# Minibinder swaps against a Pseudomonas DUF7079 protein

The target was a DUF7079 domain-containing protein from Pseudomonas.

Target sequence: MKRELSPAELYELRATLSWIFVHTGVDFPYIASKVEGYDPEQIKDILYAEVAVICAGNLECVLPPNWTGFDPDALNQDIEQMLLAIQNSWIRRQLHKMHAAWLRYSYREVWDDITAHCEGWR

Starting binder sequence: SKEKIRVALQYLSKLFQQFLRDSRKELKEGGELTEEAWRAVKEAGRKEYEKEKKRLVAFFSFNS

Predicted starting complex, target first:
Amino acid sequence: MKRELSPAELYELRATLSWIFVHTGVDFPYIASKVEGYDPEQIKDILYAEVAVICAGNLECVLPPNWTGFDPDALNQDIEQMLLAIQNSWIRRQLHKMHAAWLRYSYREVWDDITAHCEGWR
Amino acid sequence: SKEKIRVALQYLSKLFQQFLRDSRKELKEGGELTEEAWRAVKEAGRKEYEKEKKRLVAFFSFNS
């Protein structure tokens, strides 16, 4: 059984991973240092099923470019609203599954870059 | 490259077919499987599929 993450841990992990989707260079060693103490499958789920769902449009130029970073409070609220919506709507849950699986594929090199710097995931 | 985009589109199509299978199962188990409900599900999935297909070129151009 995976350890349940505290709300504070989730908040910080979401904020940390959101930097991958800002139009600046990505500091993968720093990101790795913040996540390597956790279960990799939990981090992967947060990255692709939560953060990327909200944030990847920024890199795809679907949204106005974000050069200054995502607001952690707004990000956390958007993710929680999404999770509540999929909990309460089976069709939204199925669409979300498809979207998250696509992001896992489309952004798979991001995960490779994070894990390349995670020695704690032995 | 054109081959990488083709492989990516094949995978997206596979995900769309999985969405259809999972959604039909959900409707059937919930007792909601009607022609109208199924048509609505197919259209919702198709809209998401077309959206992700359009994003494919932008993603590879940005990350190449």
């Amino acid at each position: 059984m995976k350890r349940e993450l505290s709300p504070a841990e989730l908040y910080e992990l979401r904020a940390t991973l959101s930097w991958i989707f800002v139009h600046t260079g990505v500091d993968f060693p720093y990101i790795a240092s913040k996540v390597e103490g956790y279960d990799p499958e939990q981090i992967k789920d947060i990255l692709y099923a939560e953060v990327a769902v909200i944030c990847a449009g920024n890199l795809e130029c679907v949204l106005p470019p974000n050069w200054t970073g995502f607001d952690p409070d707004a990000l956390n609220q958007d993710i929680e609203q999404m999770l509540l919506a999929i909990q309460n709507s089976w069709i939204r849950r199925q669409l979300h599954k498809m979207h998250a699986a696509w992001l896992r594929y489309s952004y798979r090199e991001v995960w490779d870059d994070i894990t390349a710097h995670c020695e704690g995931w032995r | 490259s054109k081959e990488k985009i083709r492989v990516a589109l094949q995978y997206l199509s596979k995900l769309f077919q999985q969405f259809l299978r999972d959604s039909r199962k959900e409707l059937k188990e919930g007792g909601e499987l009607t022609e109208e409900a199924w048509r609505a599900v197919k259209e919702a999935g198709r809209k998401e599929y077309e959206k992700e297909k359009k994003r494919l070129v932008a993603f590879f151009s940005f990350n190449s």

Every structure and binding effect described here was predicted by computation, and none was measured.

## The first helix near target Trp90 and Lys97

The first design put tyrosine in place of binder Leu27. In silico, its affinity fell far below that of the starting binder. Leucine had rested against target Trp90, whereas the tyrosine variant could not be placed reliably on the target. The larger, more polar ring may have fitted poorly there.

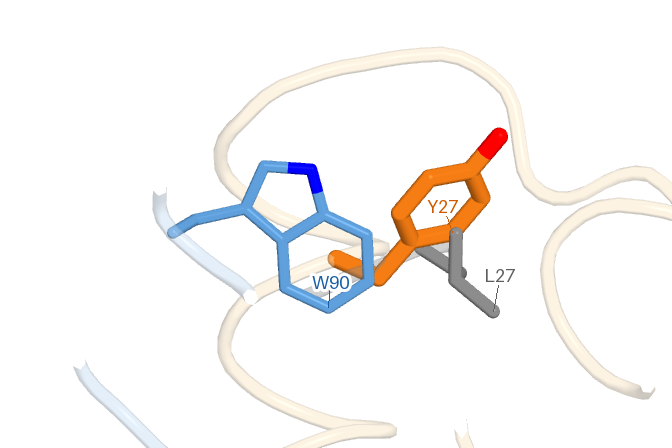
Tyrosine in place of Leu27 beside target Trp90, with the old side chain gray, the new one orange and the target blue. Throughout, dashed lines are the polar contacts of just the one model drawn; only those that persist from model to model count as bonds in the text.

Alanine in place of binder Asp22 was expected to make binding much weaker. Aspartate had only grazed target Gln94 and Lys97, and the variant gave no dependable bound structure. A negative charge near that lysine may have mattered more than the light contact suggested.

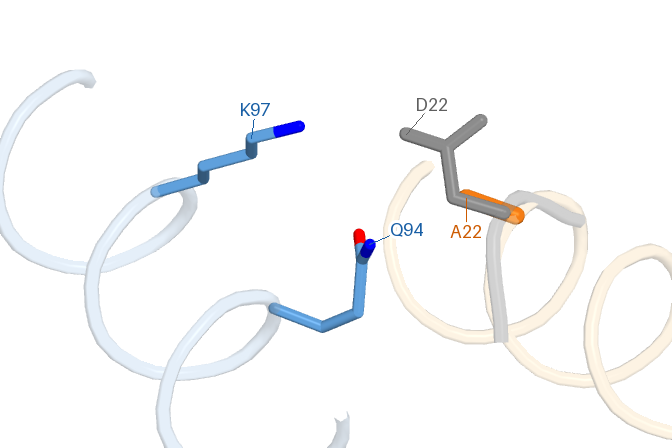
Alanine in place of Asp22, with target Gln94 and Lys97.

## The end of the second helix

Glycine in place of binder Leu56 was predicted to be strongly favorable. Leucine had packed against target Trp102, which glycine hardly reached. However, binder Ala8 and Phe60 now met that tryptophan, and binder Glu48 met target Leu95. Glycine usually costs helix stability, but removing the side chain may have let the surrounding surfaces settle closer. This became the best design so far.

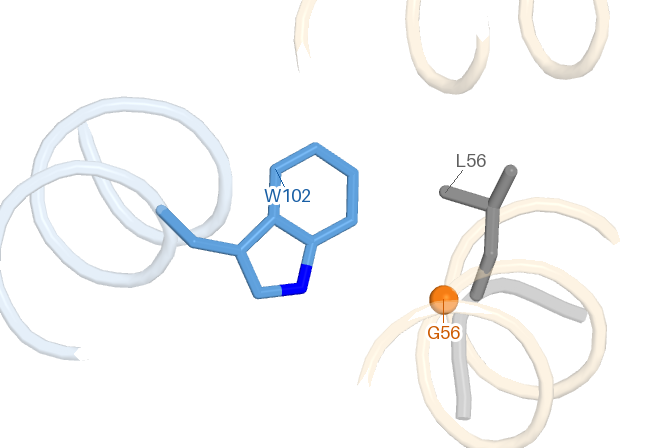
Glycine in place of Leu56, with target Trp102.

Computationally, the binder carrying arginine in place of Phe62 bound more favorably than the best design so far. Phenylalanine had made no lasting target contact, while arginine brushed target Leu59 and Glu60. Binder Asp22 also gained a salt bridge to target Lys97. A positive side chain plausibly suited the neighborhood of the acidic Glu60. The swap was carried forward alongside Gly56.

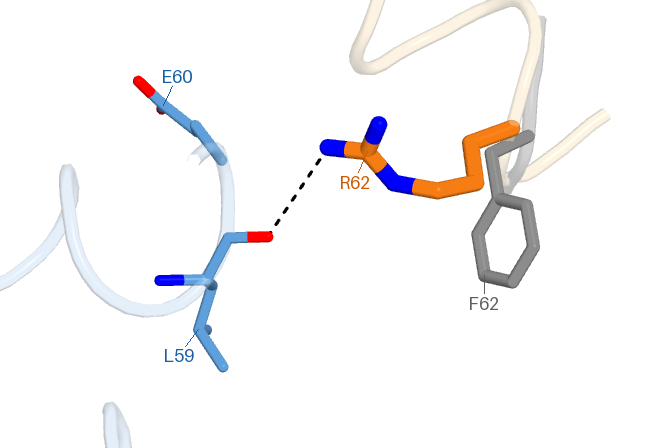
Arginine in place of Phe62, with target Leu59 and Glu60.

## Target Trp90 and the middle of the second helix

With valine in place of binder Leu27, predicted affinity dropped sharply from the best design so far. No trustworthy complex emerged to show what became of the contact with target Trp90. Valine is shorter than leucine and less comfortable in a helix, so hydrophobic character alone was apparently insufficient.

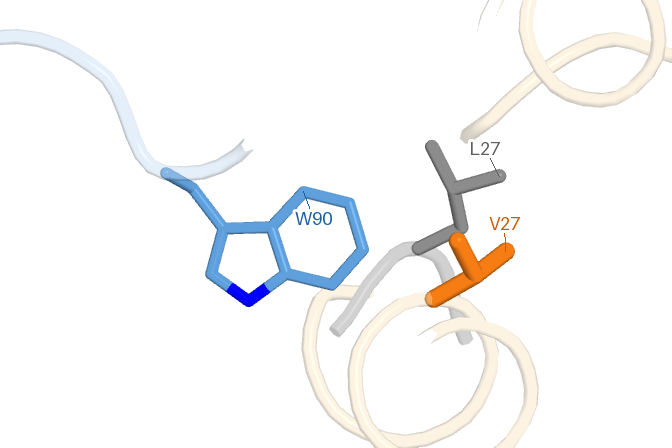
Valine in place of Leu27, with target Trp90.

The next design had methionine in place of binder Tyr49, and its modelled affinity was on par with the best design so far. Either side chain only skimmed target Met98, suggesting that the ring and hydroxyl contributed little to the interface. Tyrosine stayed.

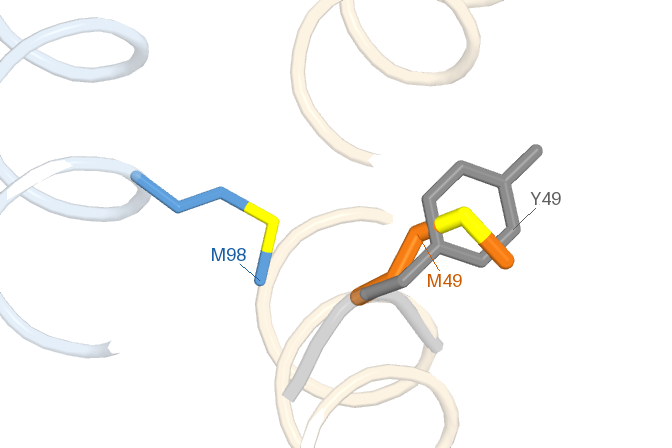
Methionine in place of Tyr49, with target Met98.

Introducing asparagine in place of binder Arg55 was predicted to weaken binding. Arginine had lightly touched target Glu60 and His99. Asparagine packed against Glu60, but binder Asp22 lost its salt bridge to target Lys97. Closer packing probably did not repay the loss of charge attraction, and arginine was retained.

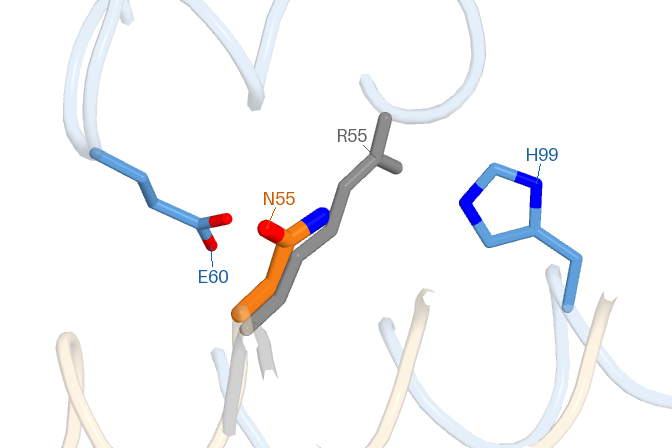
Asparagine in place of Arg55, with target Glu60 and His99.

Leucine in place of binder Ala44 had essentially no effect on computed binding. Alanine had made glancing contact with target Leu95, and leucine reached target Ile91 as well, both only faintly. There seemed to be room for extra bulk but little reward for it, and alanine remained.

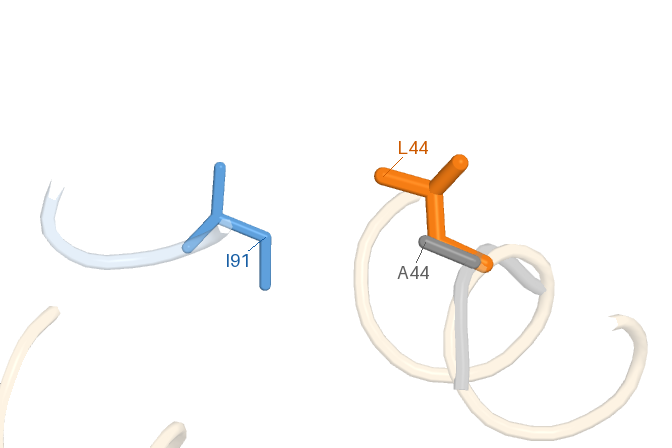
Leucine in place of Ala44, with target Ile91.

## Along the face of the first helix

In the calculations, the binder with valine in place of Ser23 bound far less favorably than the best design so far. Valine kept serine's contact with target Trp90 and added target Gln94, but binder Phe19 came away from target Ile91. The branched side chain may have wedged the surfaces apart, spoiling packing a helical turn away.

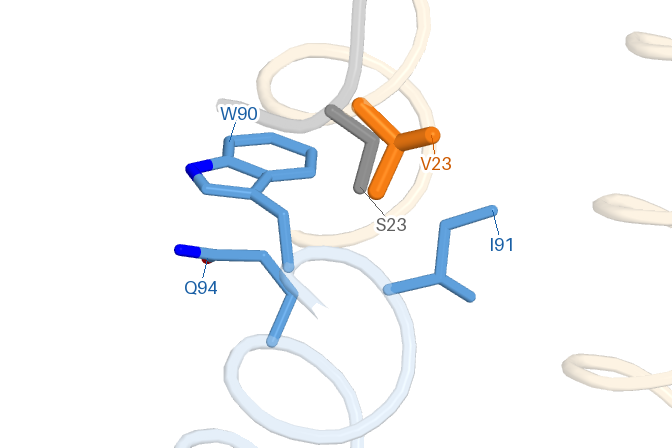
Valine in place of Ser23, with target Trp90, Ile91 and Gln94.

For valine in place of binder Phe16, predicted affinity went down steeply. Both residues lay against target Met98, though valine probably covered it less fully than the aromatic ring. Binder Glu52 and Arg55 gained hydrogen bonds to target Trp102 and His99, respectively, while binder Asp22 lost its salt bridge. The new bonds evidently did not compensate.

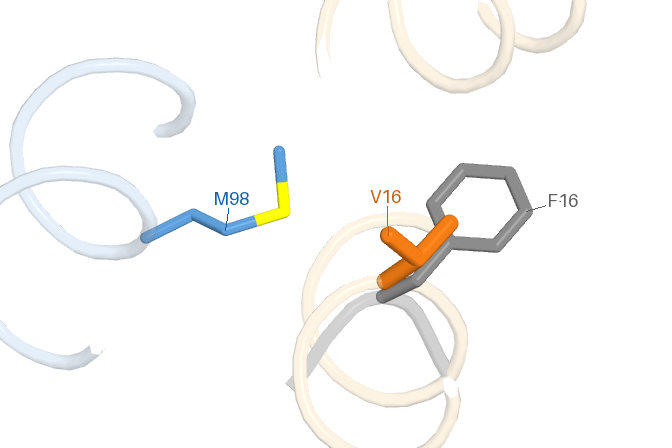
Valine in place of Phe16, with target Met98.

Another design placed phenylalanine in place of binder Leu27. In silico, affinity declined greatly relative to the best design so far. Phenylalanine packed against target Trp90 as leucine had, so the contacts did not explain the loss. Taken with tyrosine and valine, it suggested a preference for leucine's particular size and shape.

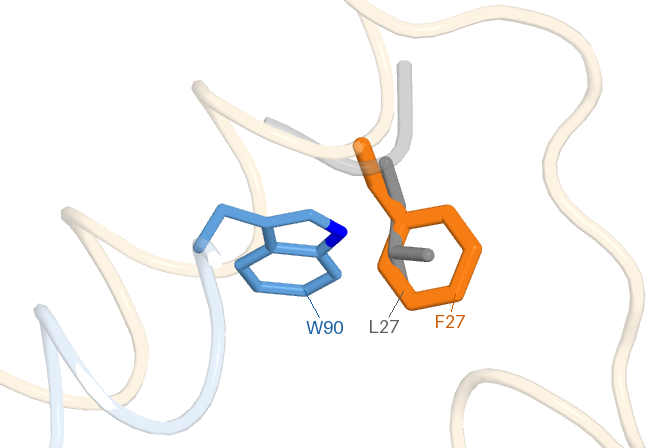
Phenylalanine in place of Leu27, with target Trp90.

Tyrosine in place of binder Ala8 was expected to loosen binding considerably. Alanine had nestled against target Trp102 and Tyr105, and tyrosine kept only the latter. Binder Arg55 gained a hydrogen bond to target Ser106, but binder Asp22 lost its salt bridge, Glu48 its packing with target Met98, and Glu52 its hydrogen bond to target His99. Such scattered changes suggested that the large ring had shifted the whole binder.

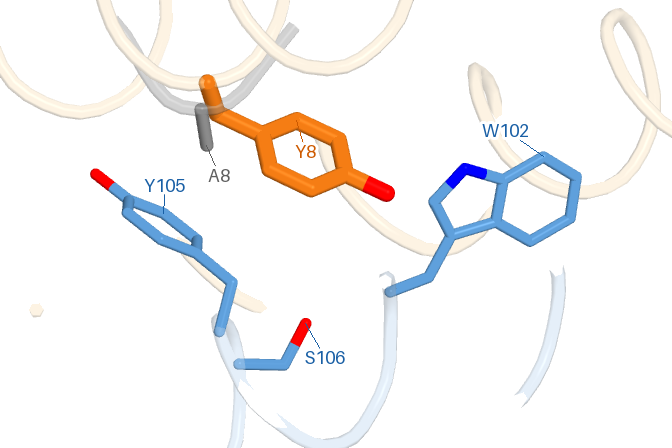
Tyrosine in place of Ala8, with target Trp102, Tyr105 and Ser106.

Leucine in place of binder Ala8 was modelled as strongly unfavorable. Where alanine had fitted against target Trp102 and Tyr105, leucine left the bound arrangement uncertain. With both aliphatic and aromatic replacements faring badly, limited space was the likeliest reason. The best design so far still differed from the start only by Gly56 and Arg62.

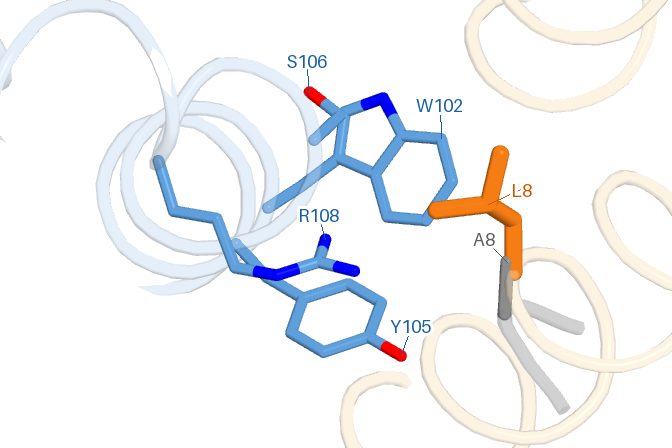
Leucine in place of Ala8, with target Trp102, Tyr105, Ser106 and Arg108.

## Around target Trp102

Computationally, the binder carrying leucine in place of Glu52 bound more tightly than the best design so far. Glutamate had packed against target His99 and Trp102 and hydrogen-bonded to the histidine. Leucine gave up that bond, kept the packing and reached target Met98, so a nonpolar side chain seemed better suited to this largely hydrophobic patch. Farther along, binder Phe59 traded target Ser106 for Glu60, and binder Phe60 left target Tyr105. Leu52 joined the swaps carried forward.

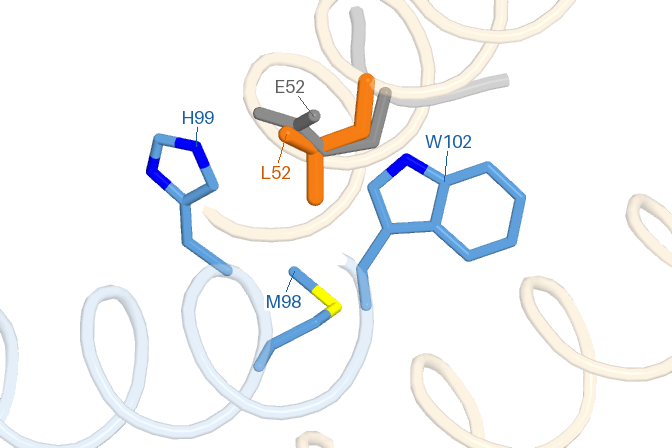
Leucine in place of Glu52, with target Met98, His99 and Trp102.

With valine in place of binder Tyr11, predicted affinity stayed about the same. Tyrosine had lain across target Trp102 and Tyr105, while valine met only Tyr105. Binder Ala8 also lost its packing with target Tyr105, as did binder Leu52 with target Met98. The contacts left it unclear why this cost so little, and tyrosine was kept.

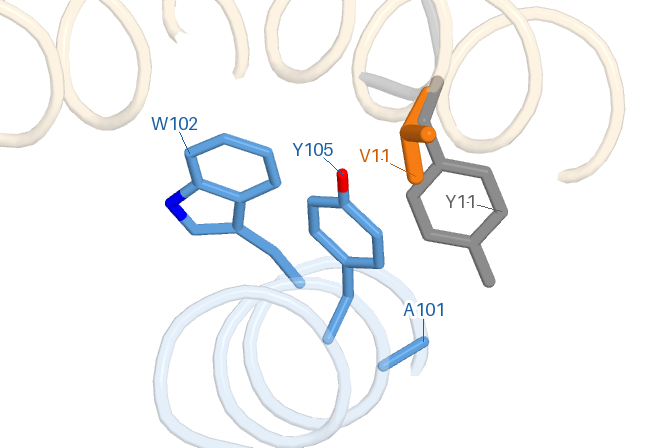
Valine in place of Tyr11, with target Ala101, Trp102 and Tyr105.

## The binder's C-terminal end near target Leu59 and Glu60

A design with leucine in place of binder Phe59 roughly matched the best design so far in computed affinity. The ring had contacted the target's Leu59, Glu60 and Tyr107, and the smaller side chain retained only Tyr107. The broader coverage appeared dispensable, although the swap was not adopted.

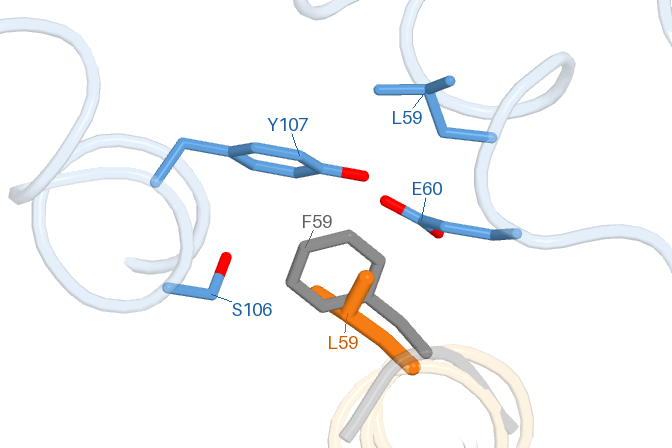
Leucine in place of binder Phe59, with target Leu59, Glu60, Ser106 and Tyr107.

Putting isoleucine in place of binder Arg62 was predicted to make little difference to binding. By this stage arginine formed a hydrogen bond to the backbone of target Leu59, a residue that isoleucine merely grazed. Neither that bond nor the charge seemed essential, so the earlier gain here may have owed more to removing phenylalanine. Arginine stayed.

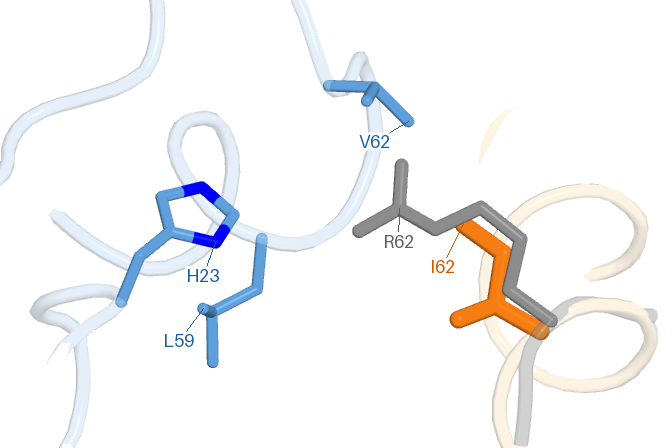
Isoleucine in place of binder Arg62, with target His23, Leu59 and Val62.

Asparagine in place of binder Phe59 was about neutral for predicted binding. It packed against target Glu60 but gave up the ring's contacts with target Leu59 and Tyr107. Since both leucine and a small polar residue were tolerated, this position probably contributed little. Phenylalanine remained.

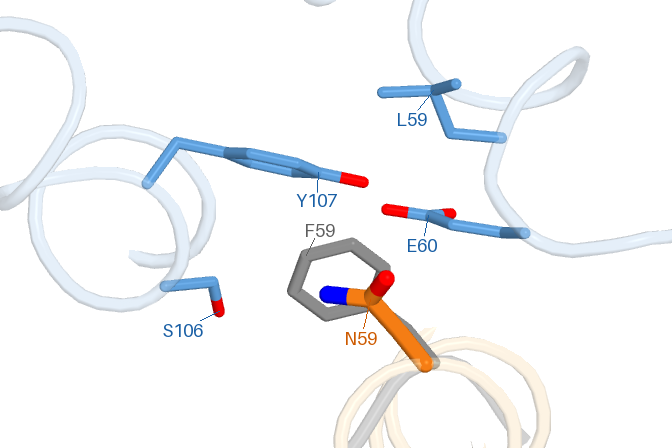
Asparagine in place of binder Phe59, with target Leu59, Glu60, Ser106 and Tyr107.

## The whole interface

The best design overall combined leucine in place of Glu52, glycine in place of Leu56 and arginine in place of Phe62. It was predicted to bind far better than the start, with a confidently modelled interface.

Final binder sequence: SKEKIRVALQYLSKLFQQFLRDSRKELKEGGELTEEAWRAVKEAGRKEYEKLKKRGVAFFSRNS

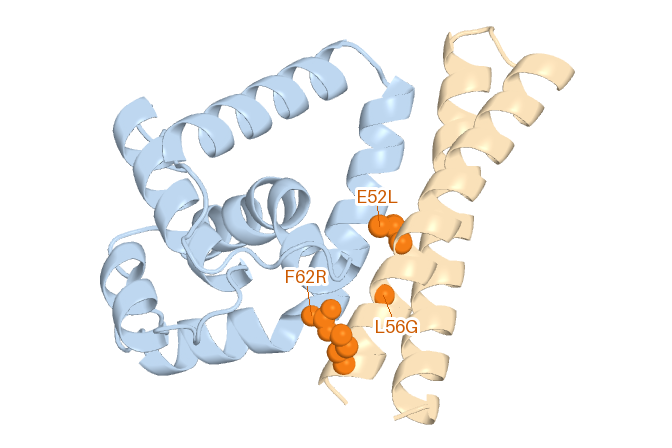
The final complex, with the target pale blue, the binder pale orange and the side chains that differ from the start as orange spheres.

The predictions favored a close, mostly hydrophobic fit along the target's helical stretch from Trp90 to Tyr105. On the binder's first helix, that meant Leu27 and a small Ser23 against target Trp90, an acidic Asp22 near target Lys97, an aromatic Phe16 on target Met98, and a tiny Ala8 beside target Trp102 and Tyr105. Binder Leu12, Leu15 and Phe19 also lined this face but were never varied.

On the binder's second helix, the predictions preferred nonpolar Leu52 and minimal Gly56 around target Trp102, and positive Arg55 near target Glu60. Binder positions 11, 44, 49 and 59 tolerated the swaps tried, and position 62 did about as well with isoleucine as with arginine. They argued against adding bulk at binder positions 8 and 23, restoring Leu56 or Phe62, shrinking Phe16, neutralizing Asp22 or Arg55, and exchanging Leu27 for valine or an aromatic ring.